The target is an HMA domain-containing protein from Bacteroidota: MATLKFKTTLMCSGCVSKVQGPLDKMEGVQNWTVDTDSADKTLTVEVDNPEVGEKVTEAVKKFGFECEPA

The starting binder is a nanobody, numbered sequentially rather than by an antibody scheme: QVQLQESGGGLEQAGDSLRLSCAASGLTDDSYAMGWFRQAPGKEREFVAYINGLSGYTYYTNSVKGRFTISRDNAKNTVYLQMNSLKPEDTAVYYCARSDKYTGGPAERLMAYWGQGTQVTVSS

Predicted complex (target, then binder):
């Protein structure tokens, strides 16, 4: 189990609502949190394998949001 | 300040049904995850069920799937746990919990606010 953090542009509930379904269903993602109150809008995920981070990044970007490793 | 209060616990026979309620007071965000945990005597507190505030996605621990249903009534700021086909193994103090961030997954550490607990006892 590894913890990955990402800077994102997920600013509010509307933004998060687009990505939460994919995150809840993503193989290898055990838990996730978005802190929309932080400056970086940090997405924190706990994953089975650090390589899952690429899937997380792709899923968030698919909806037009920035997502890069913090 | 968010406060949670569970109700509906009691003594039941195996096979019976019981519905727990968790009312929130103070400002809460319906979009945050809400869940139920339980602690049997001499054991660690364990995850039971959660509901995602945005999507309504529900997740259950394996031992309660098909028997328990989590739901919510946002107009009343209340989350429910419907417990059917109760077993003696379900005997525990049941706690409701809510996060203070957008979150998914069963981890206890994701929850920011906790209720005081309500006792459920199931006899054979």
């Amino acid at each position: 189990m590894a913890t990955l953090k990402f800077k994102t542009t997920l600013m509010c509930s509307g933004c998060v609502s687009k990505v939460q379904g994919p995150l809840d269903k993503m193989e290898g993602v055990q838990n996730w949190t978005v802190d929309t109150d932080s400056a970086d809008k940090t997405l924190t995920v706990e994953v089975d394998n650090p390589e899952v981070g690429e899937k997380v990044t792709e899923a968030v970007k698919k909806f037009g949001f920035e997502c890069e490793p913090a | 300040q968010v406060q949670l209060q569970e109700s509906g616990g009691g003594l039941e026979q195996a096979g019976d049904s019981l519905r727990l309620s968790c009312a929130a007071s103070g400002l809460t965000d319906d979009s945050y995850a809400m869940g139920w945990f339980r602690q049997a005597p001499g054991k660690e507190r364990e995850f039971v069920a959660y509901i995602n505030g945005l999507s309504g996605y529900t997740y259950y621990t394996n031992s309660v799937k098909g028997r328990f249903t989590i739901s919510r009534d946002n107009a009343k700021n209340t989350v429910y746990l419907q417990m059917n086909s109760l077993k003696p193994e379900d005997t525990a103090v049941y706690y409701c919990a809510r996060s203070d961030k957008y979150t998914g997954g069963p981890a206890e550490r994701l929850m920011a606010y906790w209720g005081q607990g309500t006792q459920v006892t199931v006899s054979s």

The site spans a helix and a neighbouring strand. The binder's CDR2 loop meets the helix around target Val16, Gln20 and Asp24, while CDR3 pairs with the strand's backbone at target Trp32 and Val34. All structures and binding effects here are predictions, and experiments might show otherwise. Each design modifies the best one so far, called the template.

## Design 1

Tyrosine 102 to tryptophan on the binder: predicted binding falls relative to the template. Tyr102 rests against target Ser13, Val16 and Thr36 and pairs its backbone with Val34. The variant cannot be placed reliably, perhaps because the larger ring fits poorly.

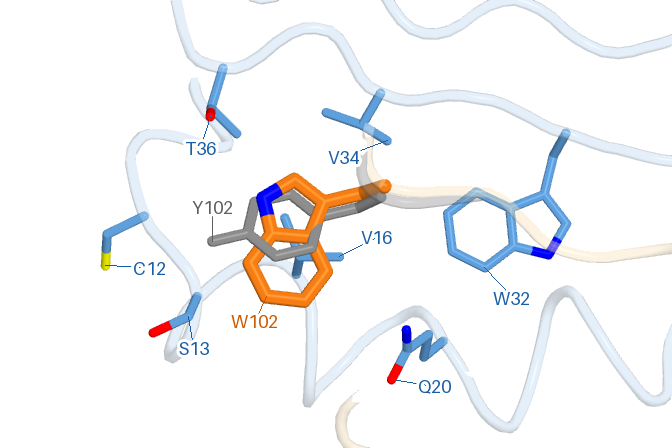
Tyrosine 102 (gray) to tryptophan (orange), with target residues including Ser13, Val16 and Thr36 in blue. In every panel, a dashed line is a polar contact in that particular model; the description keeps to bonds found in a majority of the models.

## Design 2

Changing tyrosine 57 to serine and tyrosine 102 to histidine counts as a loss for predicted binding. In the template, Tyr57 lies against target Asp24, so both changes replace contacting rings with smaller polar groups. No dependable structure emerges to show which matters.

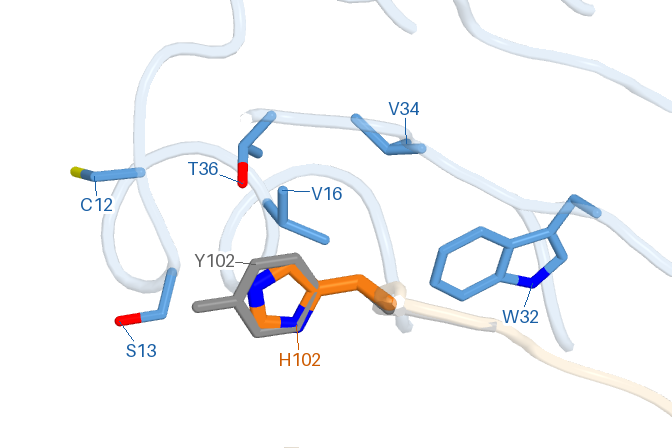
Tyrosine 102 to histidine, near target Ser13, Val16 and Thr36.

## Design 3

According to the model, threonine 103 to methionine probably leaves affinity unchanged, and the template stays. Methionine still touches target Thr33 but loses threonine's hydrogen bonds to that residue and the Trp32 backbone, suggesting that they are dispensable.

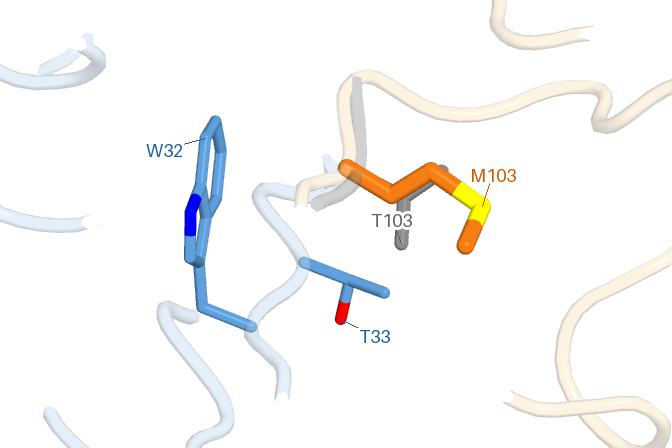
Threonine 103 to methionine, beside target Trp32 and Thr33.

## Design 4

With threonine 103 to asparagine and glycine 105 to arginine, the complex is predicted to be tighter than the template's. Asn103 keeps a hydrogen bond to target Thr33. Where glycine only grazed the strand, Arg105 lies against target Asn31 and bonds to it through its own backbone. This may outweigh contacts lost elsewhere. Both changes enter the template.

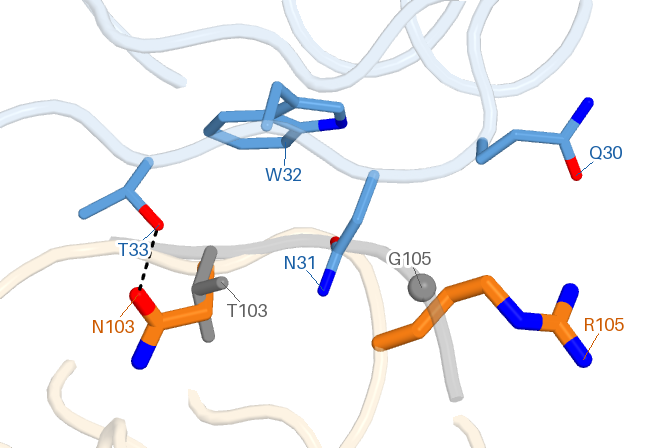
Threonine 103 to asparagine and glycine 105 to arginine, along target Gln30 to Thr33.

## Design 5

Tyrosine 32 to lysine, glycine 104 to glutamine and arginine 105 to leucine: predicted binding drops sharply. Lys32 loses a faint contact, Leu105 still engages target Asn31, and Gln104 adds hydrogen bonds to target Asp24 and Trp32. These contacts do not explain the drop.

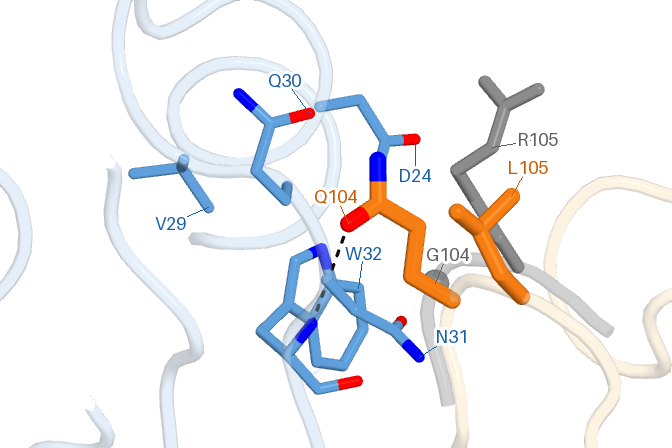
Glycine 104 to glutamine and arginine 105 to leucine, near target Asp24, Asn31 and Trp32.

## Design 6

Alanine 33 to serine, tyrosine 57 to lysine and asparagine 103 to valine together count as a gain for predicted binding. Positions 33 and 57 make no lasting contact before or after, and Val103 gives up the hydrogen bond to target Thr33. However, binder Arg105 now bonds to the backbone of target Asp24 and Gln30, and binder Leu110 meets target Thr33. The benefit may therefore be indirect. All three changes are kept.

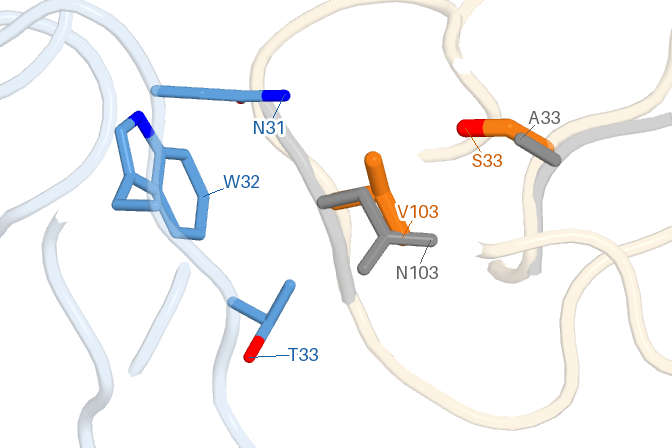
Asparagine 103 to valine and alanine 33 to serine, with target Asn31, Trp32 and Thr33.

## Design 7

In the model, changing tyrosine 32 to methionine, valine 103 to glycine and glycine 104 to glutamine probably lowers affinity greatly. Gln104 again reaches target Asp24, while binder Arg105 loses its bond to that residue's backbone. Glutamine may disturb the loop's fit, though its effect is not isolated.

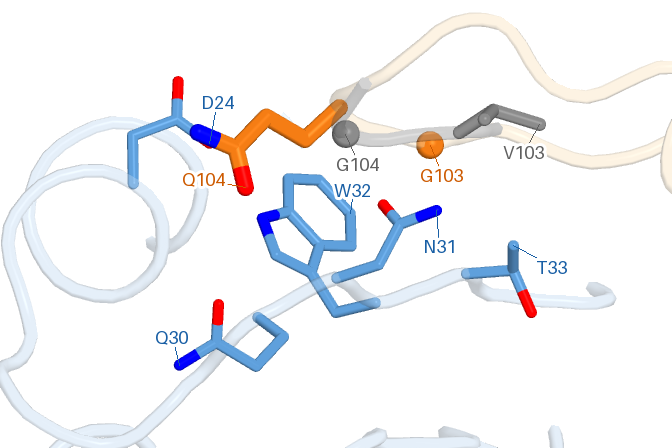
Glycine 104 to glutamine and valine 103 to glycine, near target Asp24, Trp32 and Thr33.

## Design 8

The variant with leucine 54 to aspartate, valine 103 to alanine and arginine 105 to lysine is expected to bind far less tightly. Leu54 covers target Ser13, Val16 and Gln20, whereas aspartate only skims the helix, its charge plausibly ill-suited to the nonpolar valine. Lys105 keeps arginine's bond to the target backbone at Gln30 but not at Asp24.

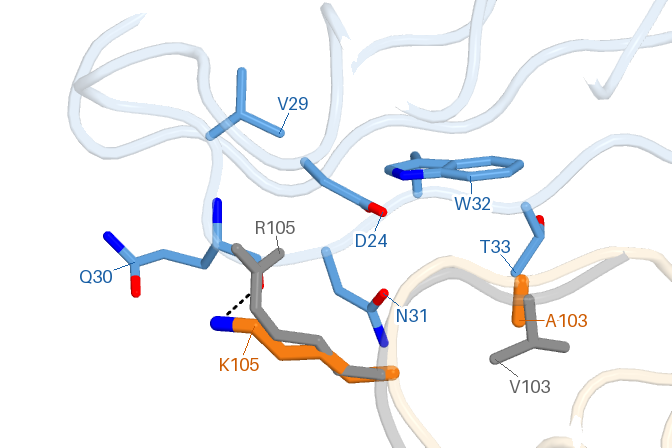
Arginine 105 to lysine and valine 103 to alanine, near target Asp24, Gln30 and Thr33.

## Design 9

Asparagine 52 to histidine on the binder: predicted binding goes down. Asparagine's amide hydrogen-bonds to target Gln20, while the histidine ring merely leans on it. As nothing else is changed, the missing bond is a likely cause.

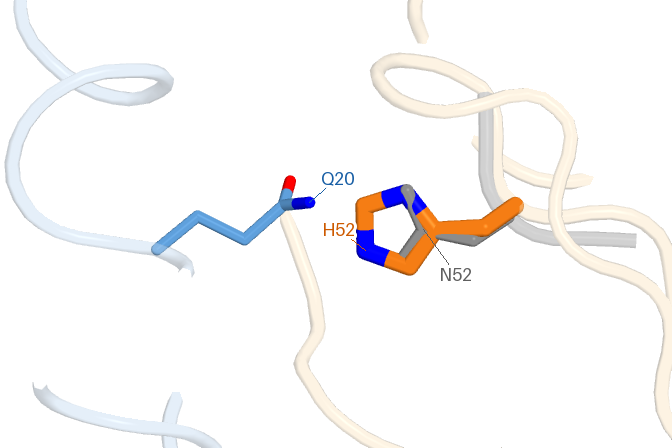
Asparagine 52 to histidine, beside target Gln20.

## Design 10

Serine 31 to asparagine, tyrosine 32 to lysine and asparagine 52 to glycine amount to a loss for predicted binding. Binder positions 31 and 32 remain at the fringe of the interface. Gly52 loses the bond to target Gln20, again suggesting that the amide matters.

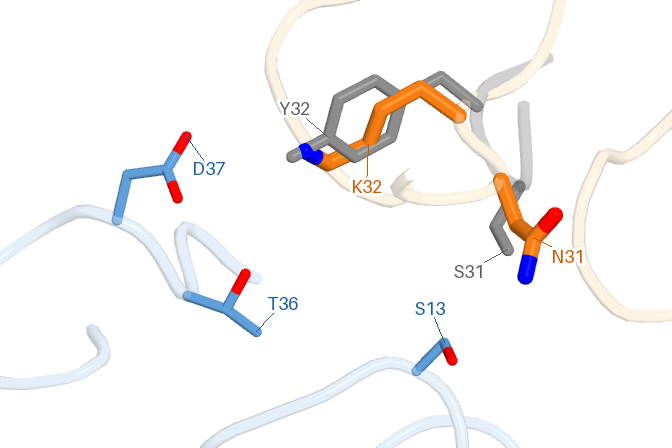
Tyrosine 32 to lysine and serine 31 to asparagine, with target Ser13, Thr36 and Asp37.

## Design 11

By the model's estimate, leucine 54 to valine, tyrosine 102 to tryptophan and arginine 105 to aspartate probably cut affinity severely. The complex is too uncertain for its contacts to be read. Both nonpolar contacts with target Val16 are put at risk, and aspartate cannot donate arginine's side-chain hydrogen bonds.

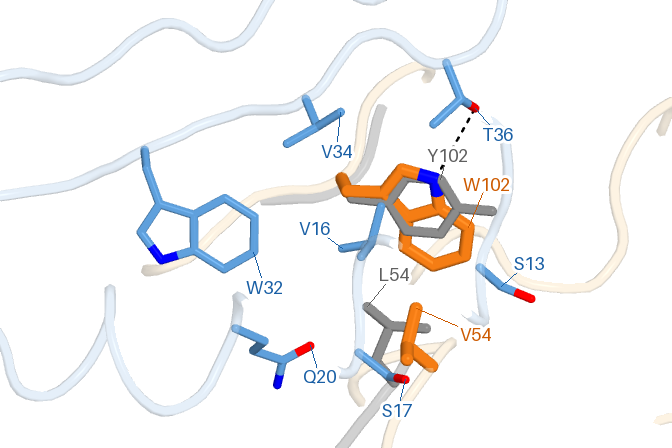
Tyrosine 102 to tryptophan and leucine 54 to valine, near target Ser13, Val16 and Gln20.

## Design 12

With leucine 54 to glycine, tyrosine 102 to valine and arginine 105 to glutamine, the modelled complex is much weaker than the template's. Gly54 hardly reaches the helix. Val102 retains backbone pairing with target Val34 but loses Ser13 and Thr36, and Gln105 lacks the bonds to target Asp24 and Gln30. Backbone pairing alone appears insufficient.

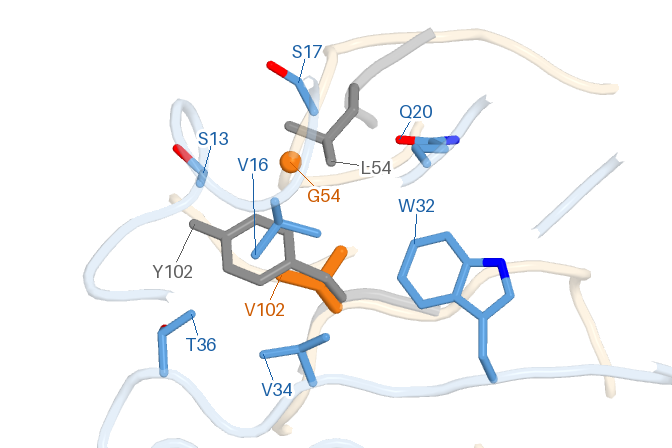
Tyrosine 102 to valine and leucine 54 to glycine, near target Ser13, Val16 and Val34.

## Design 13

Serine 31 to histidine, lysine 101 to phenylalanine and glycine 104 to tyrosine: predicted binding falls steeply. The template's Lys101 lies along target Thr33 and Asp35, and its Gly104 pairs with target Trp32. Bulky rings may disrupt this close approach, but there is no trustworthy structure to confirm it.

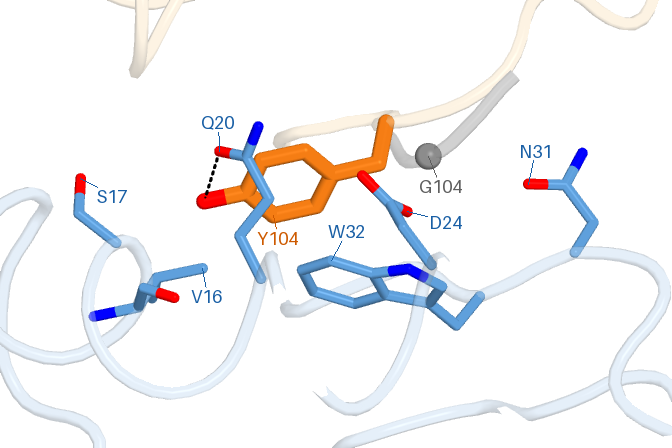
Glycine 104 to tyrosine, near target Gln20, Asp24 and Trp32.

## Design 14

Asparagine 52 to leucine with lysine 101 to tyrosine rates as a heavy loss for predicted binding. The binder's placement is uncertain. Chemically, leucine cannot reproduce the hydrogen bond to target Gln20, and tyrosine removes a positive charge beside target Asp35. Either could contribute.

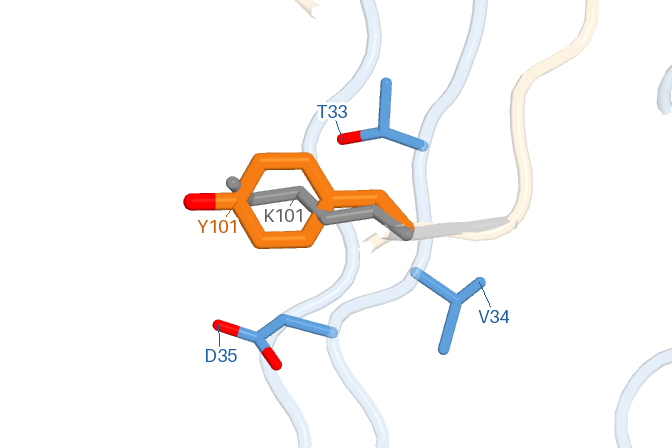
Lysine 101 to tyrosine, beside target Thr33, Val34 and Asp35.

## Design 15

According to the model, tyrosine 102 to phenylalanine with arginine 109 to isoleucine probably lowers affinity. Phe102 preserves tyrosine's contacts, whereas Ile109 forfeits the salt bridge to target Glu46. The lost charge pair is the likelier cause, although the missing hydroxyl cannot be excluded.

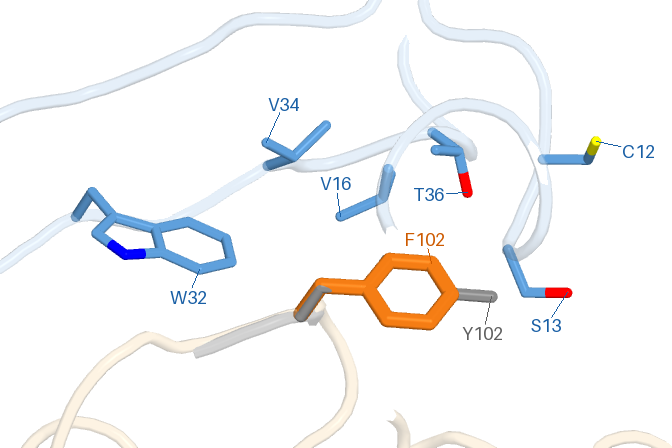
Tyrosine 102 to phenylalanine, near target Ser13, Val16 and Thr36.

## Design 16

The serine 99 to threonine variant is predicted to bind more tightly than the template, and the change is kept. Neither residue makes lasting contact with the target. Elsewhere, binder Val103 settles against target Thr33 and binder Arg105 gains a bond to the target's Val29 backbone, while Gly104 loses its bond to target Asn31. The added methyl group may adjust how CDR3 sits.

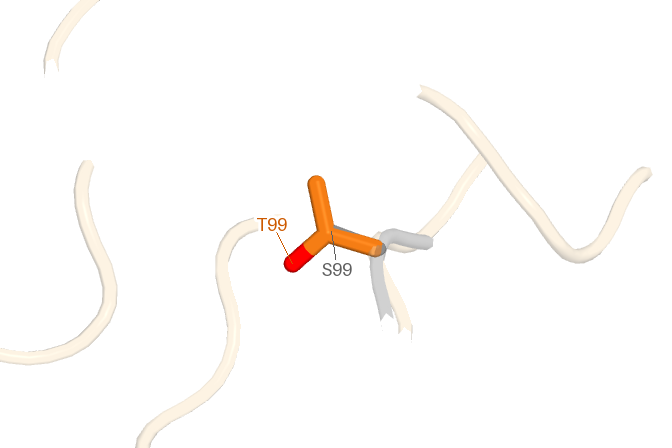
Serine 99 to threonine, with no target residue close enough to draw.

## What the target favors

The best design overall has far better predicted binding than the start and a confidently modelled interface. It carries Ser33, Lys57, Thr99, Val103 and Arg105: QVQLQESGGGLEQAGDSLRLSCAASGLTDDSYSMGWFRQAPGKEREFVAYINGLSGKTYYTNSVKGRFTISRDNAKNTVYLQMNSLKPEDTAVYYCARTDKYVGRPAERLMAYWGQGTQVTVSS

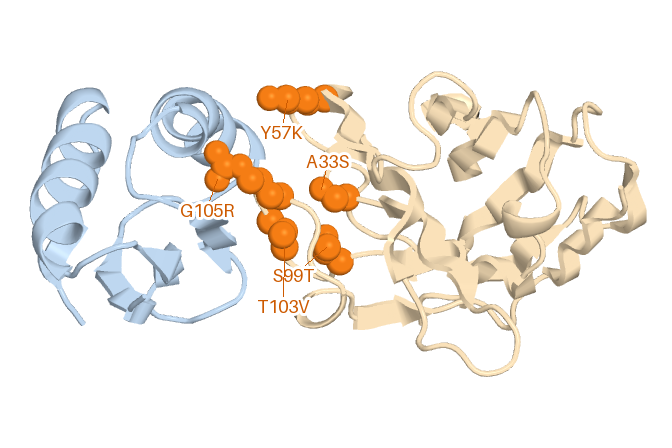
The final complex, with the target pale blue, the binder pale orange and the changed side chains as orange spheres.

The predictions favor a binder that pairs with the strand while covering the helix. On the helix, they favor nonpolar Leu54 and aromatic Tyr102 over target Ser13 and Val16, with the amide of binder Asn52 bonded to target Gln20.

Along the strand, they favor glycine at binder position 104 and three positive side chains: Lys101 beside target Asp35, Arg109 paired with target Glu46, and Arg105 donating hydrogen bonds to the target backbone at Asp24, Val29 and Gln30. Binder position 103 needs no polar side chain, and threonine at 99 seems to help from outside the interface.

Single changes argue against tryptophan at 102 and histidine at 52. Less directly, combined changes argue against enlarging Gly104, shrinking or charging Leu54, and replacing any of those three positive residues.